The target is a phosphoesterase from Faecalibaculum.

Target sequence: MHFIIAGDSHGYTERLDELKQIPADGYIFTGDLTDDPARISGWSAVAGNNDQYFGIKLPPMTIVDAGDHKILVMHGHQFPAGQRHRRLATLAKKFGCDIAVYGHSHVPVIDEEDGVLILNPGSVYRSRDGKGTSYMILDTGGHIPRAEIIRKKFAS

Starting binder: QSAEELIDEAAGDDEEVKEKIKEVLEELKNSGKKLPAFVFDFKIEKTGKFYSGILIFDKNGNLSEVELYPFRADQ

Predicted structure:
């Protein structure tokens, strides 16, 4: 399966509309929408810490089926930064997930922890690594899932 | 280790946090859901503080761990 993964839009919801034009089997949003969740009804989405602050009604965690793979989705603010990848991997394994996707840092990440692929798409609003806004493509069609970080300047 | 002891270890002296965790655990018990873990974010109205709670269950469905993390919601 082919997924578009994005996060940390912080009210720049039209940038998610741009990404939705890219054909994919699924769309995953990692949190911090700070907008009406109806705008992203076609996405598997979680709440970020800013969504909780504004009372945006999204779940703190969701599981996405990806054929022979399973994806845990959380924003990641729940865990301290120094423990985040280990905690995500442990929780993912409890749900039988081999992929965990998070956000919050505004820095895209591809890592592996205890046999779990750990992914962060970065932010479509503002990067914290100085390399520009980003999103992610994930392919789950093989035995080994493969992810790619896409740096993109958005029209909106 | 009992559910009460696990909740006490996570929440310390914060009675509102303890009560929230107990409420969530009871709701899960009544729902009949069998989950390996449950994540819930909440706000304590008296203090305005936000927390993430994570309940971990063993293979028998018994509570085995309670994690509690404060977070800043406005960052």
């Amino acid at each position: 399966m082919h997924f578009i993964i994005a996060g940390d839009s912080h009210g720049y919801t039209e940038r998610l509309d741009e990404l939705k034009q890219i054909p994919a089997d699924g769309y995953i949003f990692t949190g911090d929408l700070t907008d009406d969740p109806a705008r992203i009804s076609g996405w598997s989405a979680v709440a970020g810490n800013n969504d909780q602050y504004f009372g945006i009604k999204l779940p703190p965690m969701t599981i996405v089926d990806a054929g022979d793979h399973k994806i845990l989705v959380m924003h990641g603010h729940q865990f301290p930064a120094g423990q985040r990848h280990r905690r995500l991997a442990t929780l993912a394994k409890k749900f039988g997930c081999d992929i965990a996707v998070y956000g919050h840092s505004h820095v895209p990440v591809i890592d592996e922890e205890d046999g779990v692929l750990i992914l962060n798409p970065g932010s479509v609003y503002r990067s914290r690594d100085g390399k520009g806004t980003s999103y992610m493509i994930l392919d789950t069609g093989g035995h080994i899932p493969r992810a790619e970080i896409i740096r993109k300047k958005f029209a909106s | 280790q009992s559910a009460e002891e696990l909740i006490d270890e996570a929440a310390g002296d914060d009675e509102e946090v303890k009560e929230k965790i107990k409420e969530v655990l009871e709701e899960l018990k009544n729902s009949g859901k069998k989950l390996p873990a449950f994540v819930f974010d909440f706000k304590i109205e008296k203090t305005g503080k936000f927390y993430s709670g994570i309940l971990i269950f063993d293979k028998n469905g018994n509570l085995s761990e309670v994690e509690l993390y404060p977070f800043r919601a406005d960052q």

Every structure and outcome below reflects how a prediction model sees the interface, and none was measured in a laboratory.

## Round 1: A37I+V39M

On the binder's first strand, Ala37 rested against the target's Phe95, and Val39 against its Pro60, Met61 and Met74. With A37I+V39M, predicted affinity decreased sharply. The model could not place the binder reliably, perhaps because one or both larger side chains crowded this hydrophobic patch.

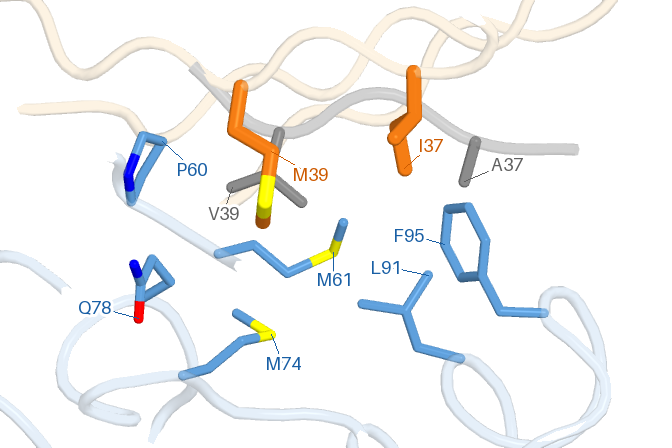
A37I+V39M near the target's Met61, Met74 and Phe95, with old side chains gray, new ones orange and target residues blue. Each close-up shows one of several predicted models, with close polar atoms joined by dashes; the text follows the consensus of the predictions, so the two can differ.

## Round 2: P36S+Y69M

P36S+Y69M replaced a loop proline touching the target's Lys94 and Phe95, and a third-strand tyrosine that lay against its Gln78, Phe79 and Pro80 and hydrogen-bonded to its Arg87. By the model, this variant was far less likely to bind. No dependable complex emerged. Losing the rigid proline, the tyrosine's ring and hydroxyl, or both could have been responsible.

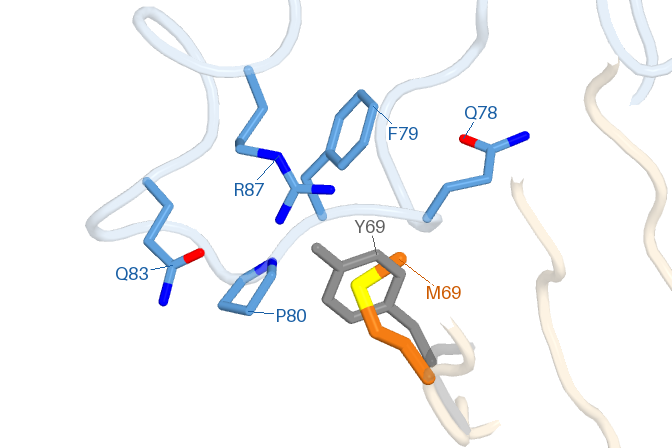
Y69M beside the target's Gln78, Phe79, Pro80 and Arg87.

## Round 3: D74L+Q75N

In the binder's tail, Asp74 touched the target's Tyr53, while Gln75 made backbone hydrogen bonds with its Asn49 and Asn50. D74L+Q75N was predicted to boost binding and became the working design. Leu74 reached the target's Phe54 as well as Tyr53, and Asn75 kept the bond to Asn50. Leucine plausibly suited the aromatic surface better than a carboxylate, though neither mutation was tried alone.

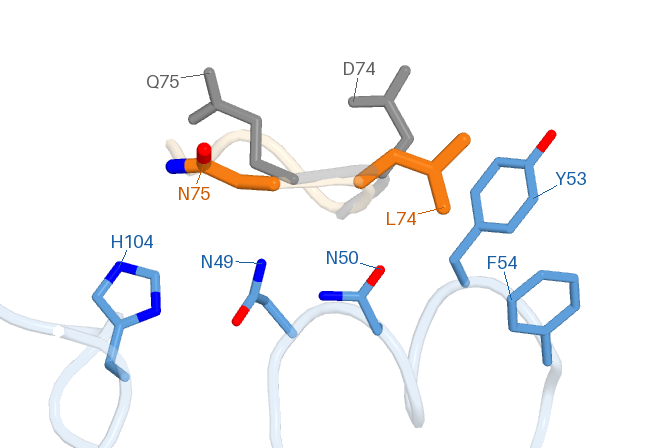
D74L+Q75N near the target's Asn49, Asn50, Tyr53 and Phe54.

## Round 4: A37K+S52N

A37K+S52N changed the alanine facing the target's Phe95 and a second-strand serine touching its Gln78. Predicted affinity fell steeply, and the binder's position became uncertain. Both sites may have had little spare room, and lysine also brought a charge to a hydrophobic contact.

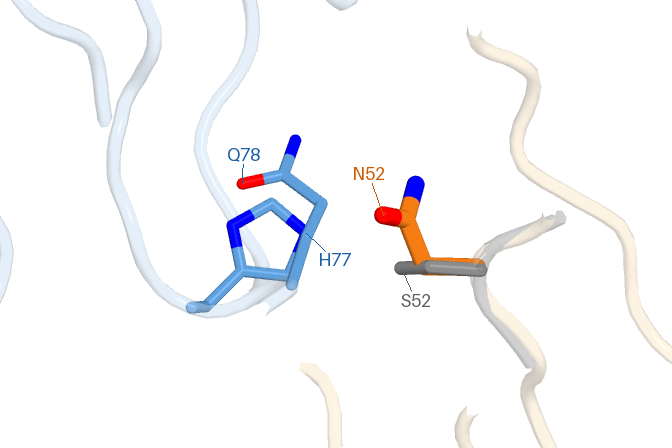
S52N, overlaid on the earlier pose, beside the target's His77 and Gln78.

## Round 5: A73P

The binder's Ala73 lay against the target's Tyr53 and made backbone hydrogen bonds with its Asn49 and Asn50. A73P was less likely to bind, by the model. Proline kept those contacts, but the binder's Phe50 lost touch with the target's Gln52. The ring may have shifted the tail slightly, although the contacts offered no firm explanation.

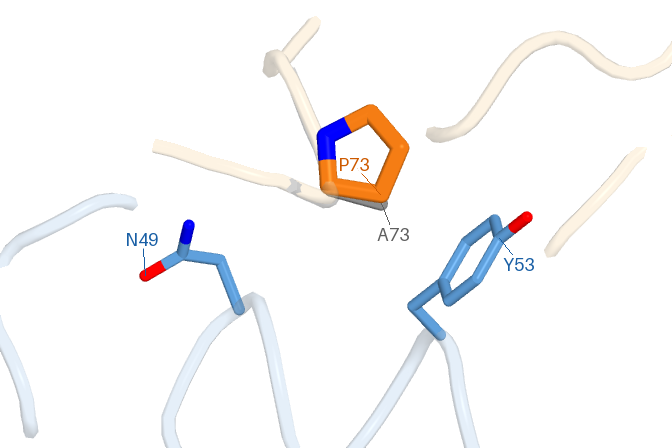
A73P next to the target's Asn49 and Tyr53.

## Round 6: V39K+D41E+F50Y+F71W

Besides Val39 on its hydrophobic patch, this round altered the binder's Asp41, hydrogen-bonded to the target's His77; Phe50, against its Gln52 and Tyr53; and Phe71, against its Asn49, Gln52 and His77. The combination was predicted to diminish binding greatly and gave no trustworthy arrangement. Burying lysine among methionines seemed a likely cost, but any of the mutations could have contributed.

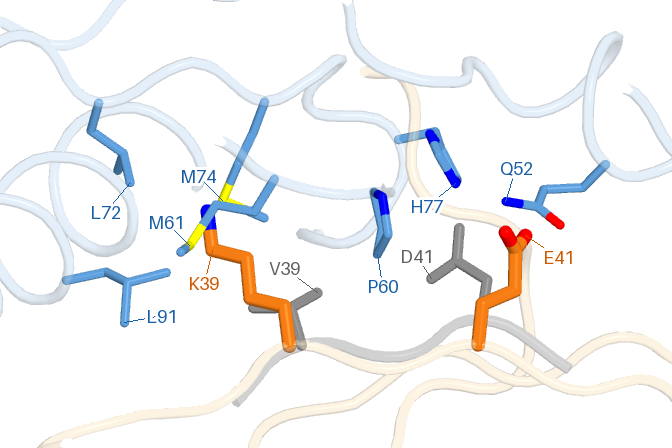
V39K+D41E, overlaid on the earlier pose, near the target's Gln52, Met61, Met74 and His77.

## Round 7: V39Y

V39Y changed only the valine nestled against the target's Pro60, Met61 and Met74. The model judged the variant much less likely to bind and could not settle on a complex. The site probably lacked space for an aromatic ring, and compact, β-branched valine also suited the strand.

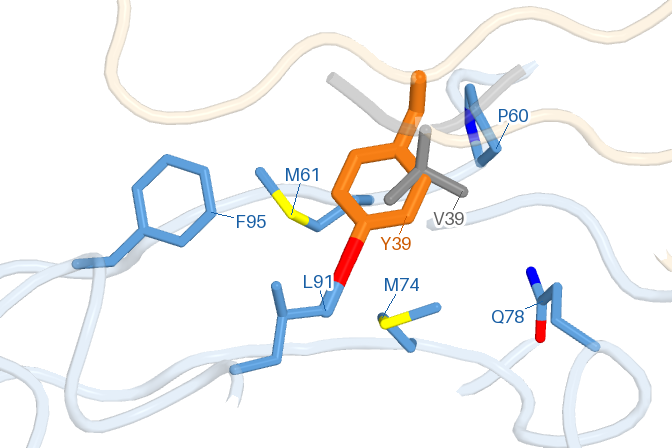
V39Y among the target's Pro60, Met61 and Met74.

## Round 8: D41A+E67K+F71M+R72M

The binder's Asp41 and Phe71 both contacted the target's Gln52 and His77, Glu67 formed a salt bridge with its Arg87, and Arg72 made a backbone hydrogen bond with its Asn49. Mutating them together brought a large decrease in predicted affinity, with no credible binding mode. A hydrogen-bonding carboxylate, a charge pair and an aromatic ring vanished at once, so their costs could not be separated.

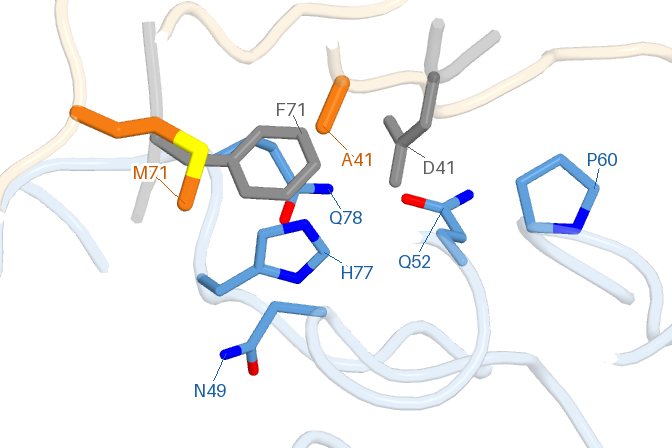
D41A+F71M near the target's Asn49, Gln52 and His77.

## Round 9: A73N

A73N replaced the tail alanine that touched the target's Tyr53 and bonded through the backbone with its Asn49 and Asn50. Predicted binding weakened drastically. Asn73 still met Tyr53, but those hydrogen bonds disappeared, as did the contacts of the binder's Leu74 and Asn75. The larger, polar side chain apparently unseated the tail.

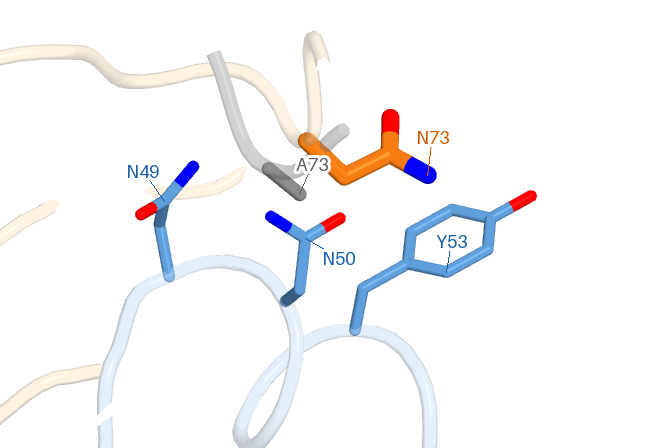
A73N beside the target's Asn49, Asn50 and Tyr53.

## Round 10: R72D

The binder's Arg72 engaged the target only through a backbone hydrogen bond with Asn49. With R72D, predicted affinity increased, and the variant became the working design. Asp72 kept that bond and Ala73 gained another to the target's Asn50, while Leu74 let go of the target's Phe54 and Asn75 of its Asn50. The aspartate formed no salt bridge, so the benefit may have come indirectly, through tail shape or overall charge.

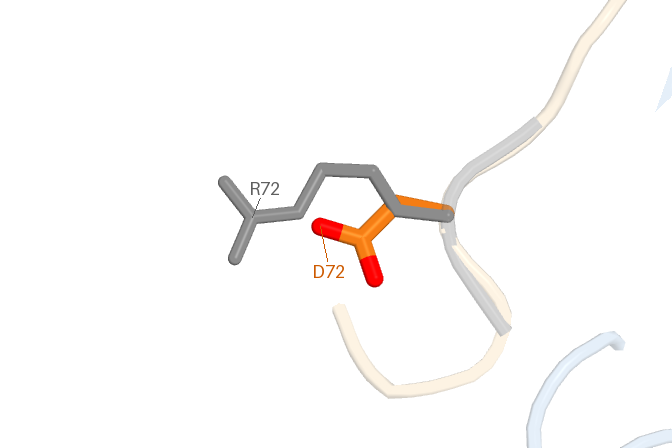
R72D, with no target residue close enough to be drawn.

## Round 11: D41F+I56D+Y69N+L74I

In the working design, Asp41 hydrogen-bonded to the target's Gln52 and His77, Ile56 touched its Lys94, Tyr69 spanned its Gln78 to Pro80 and Arg87, and Leu74 met its Tyr53. Replacing all four made binding far less likely, by the model. Asp56 gained a salt bridge with Lys94, but Phe41 lost the hydrogen bonds, Asn69 held only Gln78's backbone, and Ile74 made no lasting contact. The new charge pair presumably could not offset so many losses.

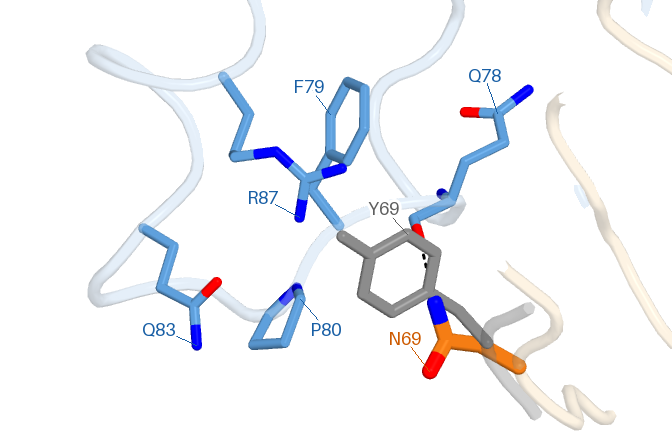
Y69N beside the target's Gln78, Phe79, Pro80 and Arg87.

## Round 12: I56Y

On the binder's second strand, Ile56 leaned on the target's Lys94. I56Y left predicted affinity essentially unchanged and was not adopted in this round. Tyrosine reached the target's Leu91 too, and the binder's Glu67 packed against the target's Arg87, but Ala73 lost a bond to the target's Asn50. The gains and the loss may have cancelled.

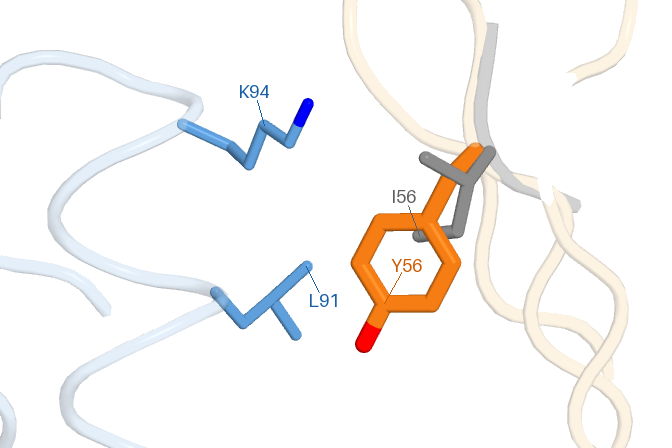
I56Y against the target's Leu91 and Lys94.

## Round 13: K33E+F50W+I56Y+N60D

The binder's Phe50 lay against the target's Gln52 and Tyr53, and Ile56 against its Lys94, whereas the loop residues Lys33 and Asn60 had no steady partners. Together, the mutations were predicted to boost binding, giving a new working design.

Trp50 kept the same neighbors, Tyr56 added the target's Leu91, and Glu33 and Asp60 stayed unengaged. The binder's Phe57 gained a backbone hydrogen bond with Lys94, and Glu67 packed against the target's Arg87, while Val39 and Phe71 lost the target's Pro60 and Gln52, respectively. Since I56Y alone had been neutral, the broader tryptophan ring, the added negative charge or the combination probably mattered.

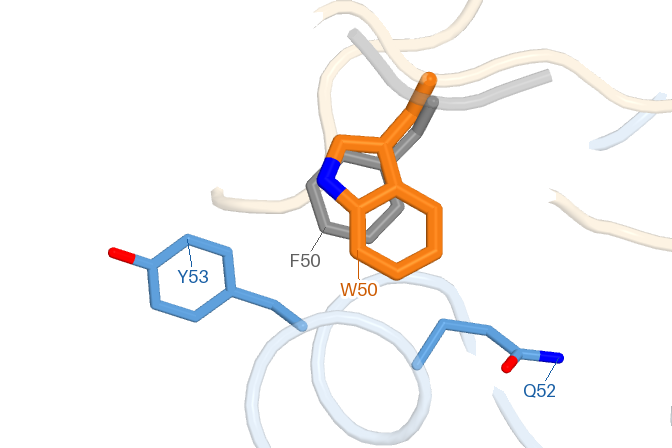
F50W beside the target's Gln52 and Tyr53.

## Round 14: E67K

On the binder's third strand, Glu67 packed against the target's Arg87 and formed a salt bridge with it. E67K caused a large drop in predicted affinity, leaving no reliable pose. The reversal most likely turned attraction into repulsion, which may also partly explain round 8.

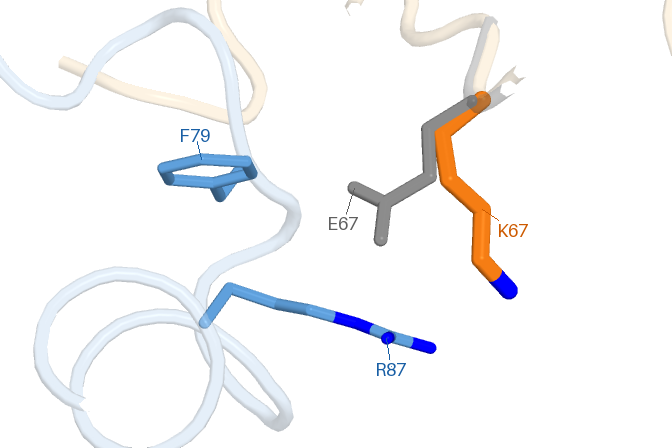
E67K, overlaid on the earlier pose, near the target's Phe79 and Arg87.

## Round 15: P36E+Y56F

The binder's Pro36 touched the target's Lys94 and Phe95, and Tyr56 its Leu91 and Lys94. P36E+Y56F was predicted to diminish binding. Phe56 kept both partners, but Glu36 retained only Phe95. The Phe57 backbone bond and Glu67 packing also went, though Val39 regained the target's Pro60. Either mutation could have loosened this edge of the interface.

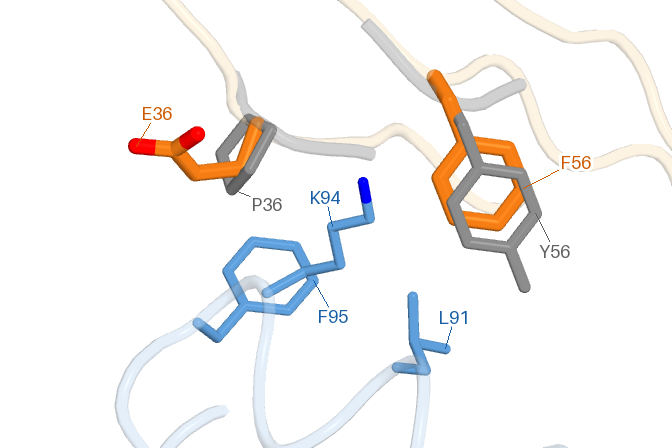
P36E+Y56F near the target's Leu91, Lys94 and Phe95.

## Round 16: P36D

P36D alone replaced the proline beside the target's Lys94 and Phe95. By the model, it was less likely to bind. Asp36 touched both residues without forming a salt bridge, and Val39 again reached the target's Pro60. The contacts did not explain the decline, but proline's rigidity and nonpolar ring may have suited this loop better.

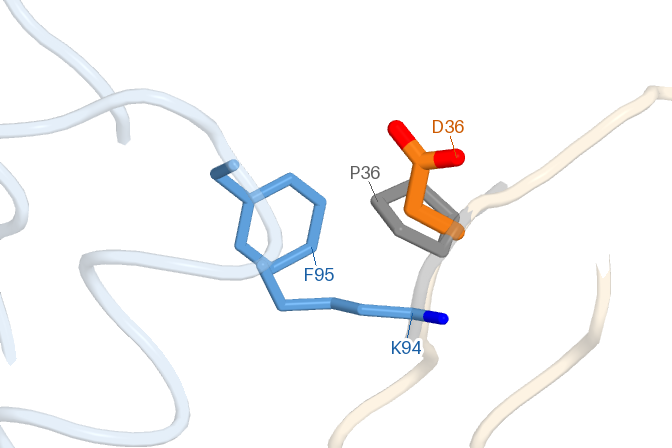
P36D next to the target's Lys94 and Phe95.

## Round 17: E27K+N30A+A73P+L74M

Glu27 and Asn30, on the binder's second helix, had no lasting target contacts. Ala73 bonded with the target's Asn49 and Asn50 and touched its Tyr53, while Leu74 by now met both Tyr53 and Phe54. Predicted affinity held about level with these mutations, so the working design stayed. The helix positions remained unengaged, Pro73 preserved alanine's contacts, and Met74 touched only Tyr53. Proline's cost in round 5 may have depended on its surroundings or been offset here.

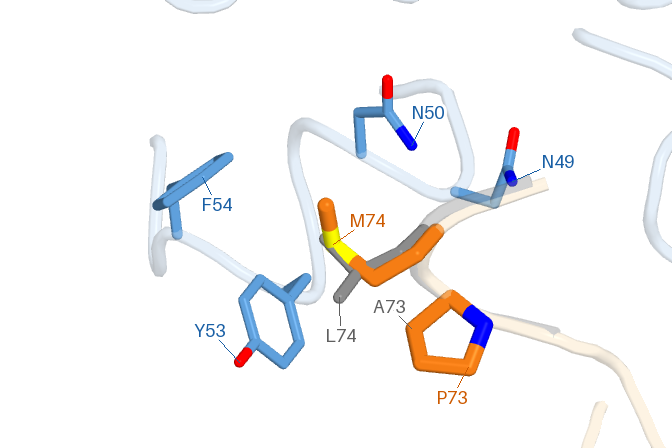
A73P+L74M near the target's Asn49, Asn50, Tyr53 and Phe54.

## Round 18: A37L+V39I

The binder's Ala37 faced the target's Phe95, and Val39 its Met61 and Met74. A37L+V39I was predicted to diminish binding severely. Leu37 added the target's Leu91 and Ile39 its Pro60, yet the binder's Pro36 and Phe57 lost the target's Lys94, and Asp41 lost its hydrogen bond to the target's Gln52. The extra bulk probably wedged the strand away from the surface.

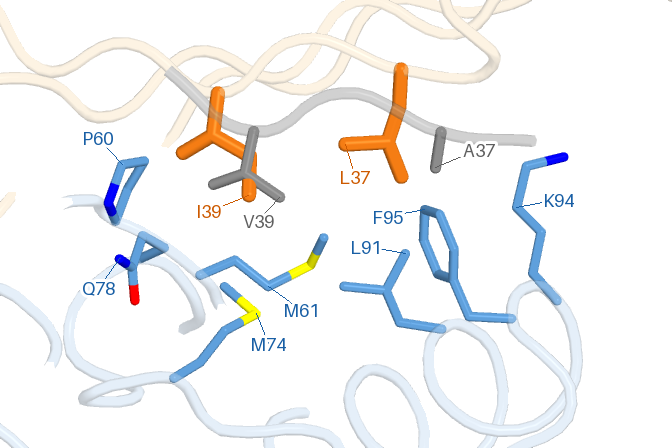
A37L+V39I among the target's Pro60, Met61, Met74, Leu91 and Phe95.

## What the predictions favor

The best design came from round 13 and carried K33E+F50W+I56Y+N60D+R72D+D74L+Q75N. Its modelled interface was confident, and it was predicted to be far more likely to bind than the starting binder.

Final sequence: QSAEELIDEAAGDDEEVKEKIKEVLEELKNSGEKLPAFVFDFKIEKTGKWYSGILYFDKDGNLSEVELYPFDALN

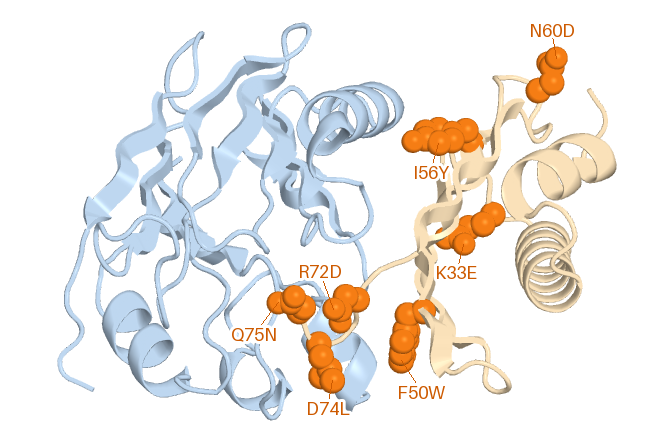
The final complex, with the target pale blue, the binder pale orange and side chains that differ from the start as orange spheres.

The predictions favored small, nonpolar side chains over the target's Met61, Met74 and Phe95: alanine at binder position 37 and valine at 39, with proline just before them at 36. The target's Arg87 called for an acidic partner at 67. Binder Asp41 and Tyr69 supplied hydrogen bonds and packing along the target's His77 to Pro80 loop, flanked by Ser52 and Phe71, though these four were changed only in combinations. Large aromatics fitted at binder positions 50 and 56.

Against the target's Asn49, Asn50 and Tyr53, the model preferred a tail held by backbone hydrogen bonds, with aspartate at 72, alanine at 73 and probably a hydrophobic residue at 74. The main things to avoid were extra bulk at 37 and 39, an acidic residue at 36, a positive charge at 67 and a larger polar side chain at 73.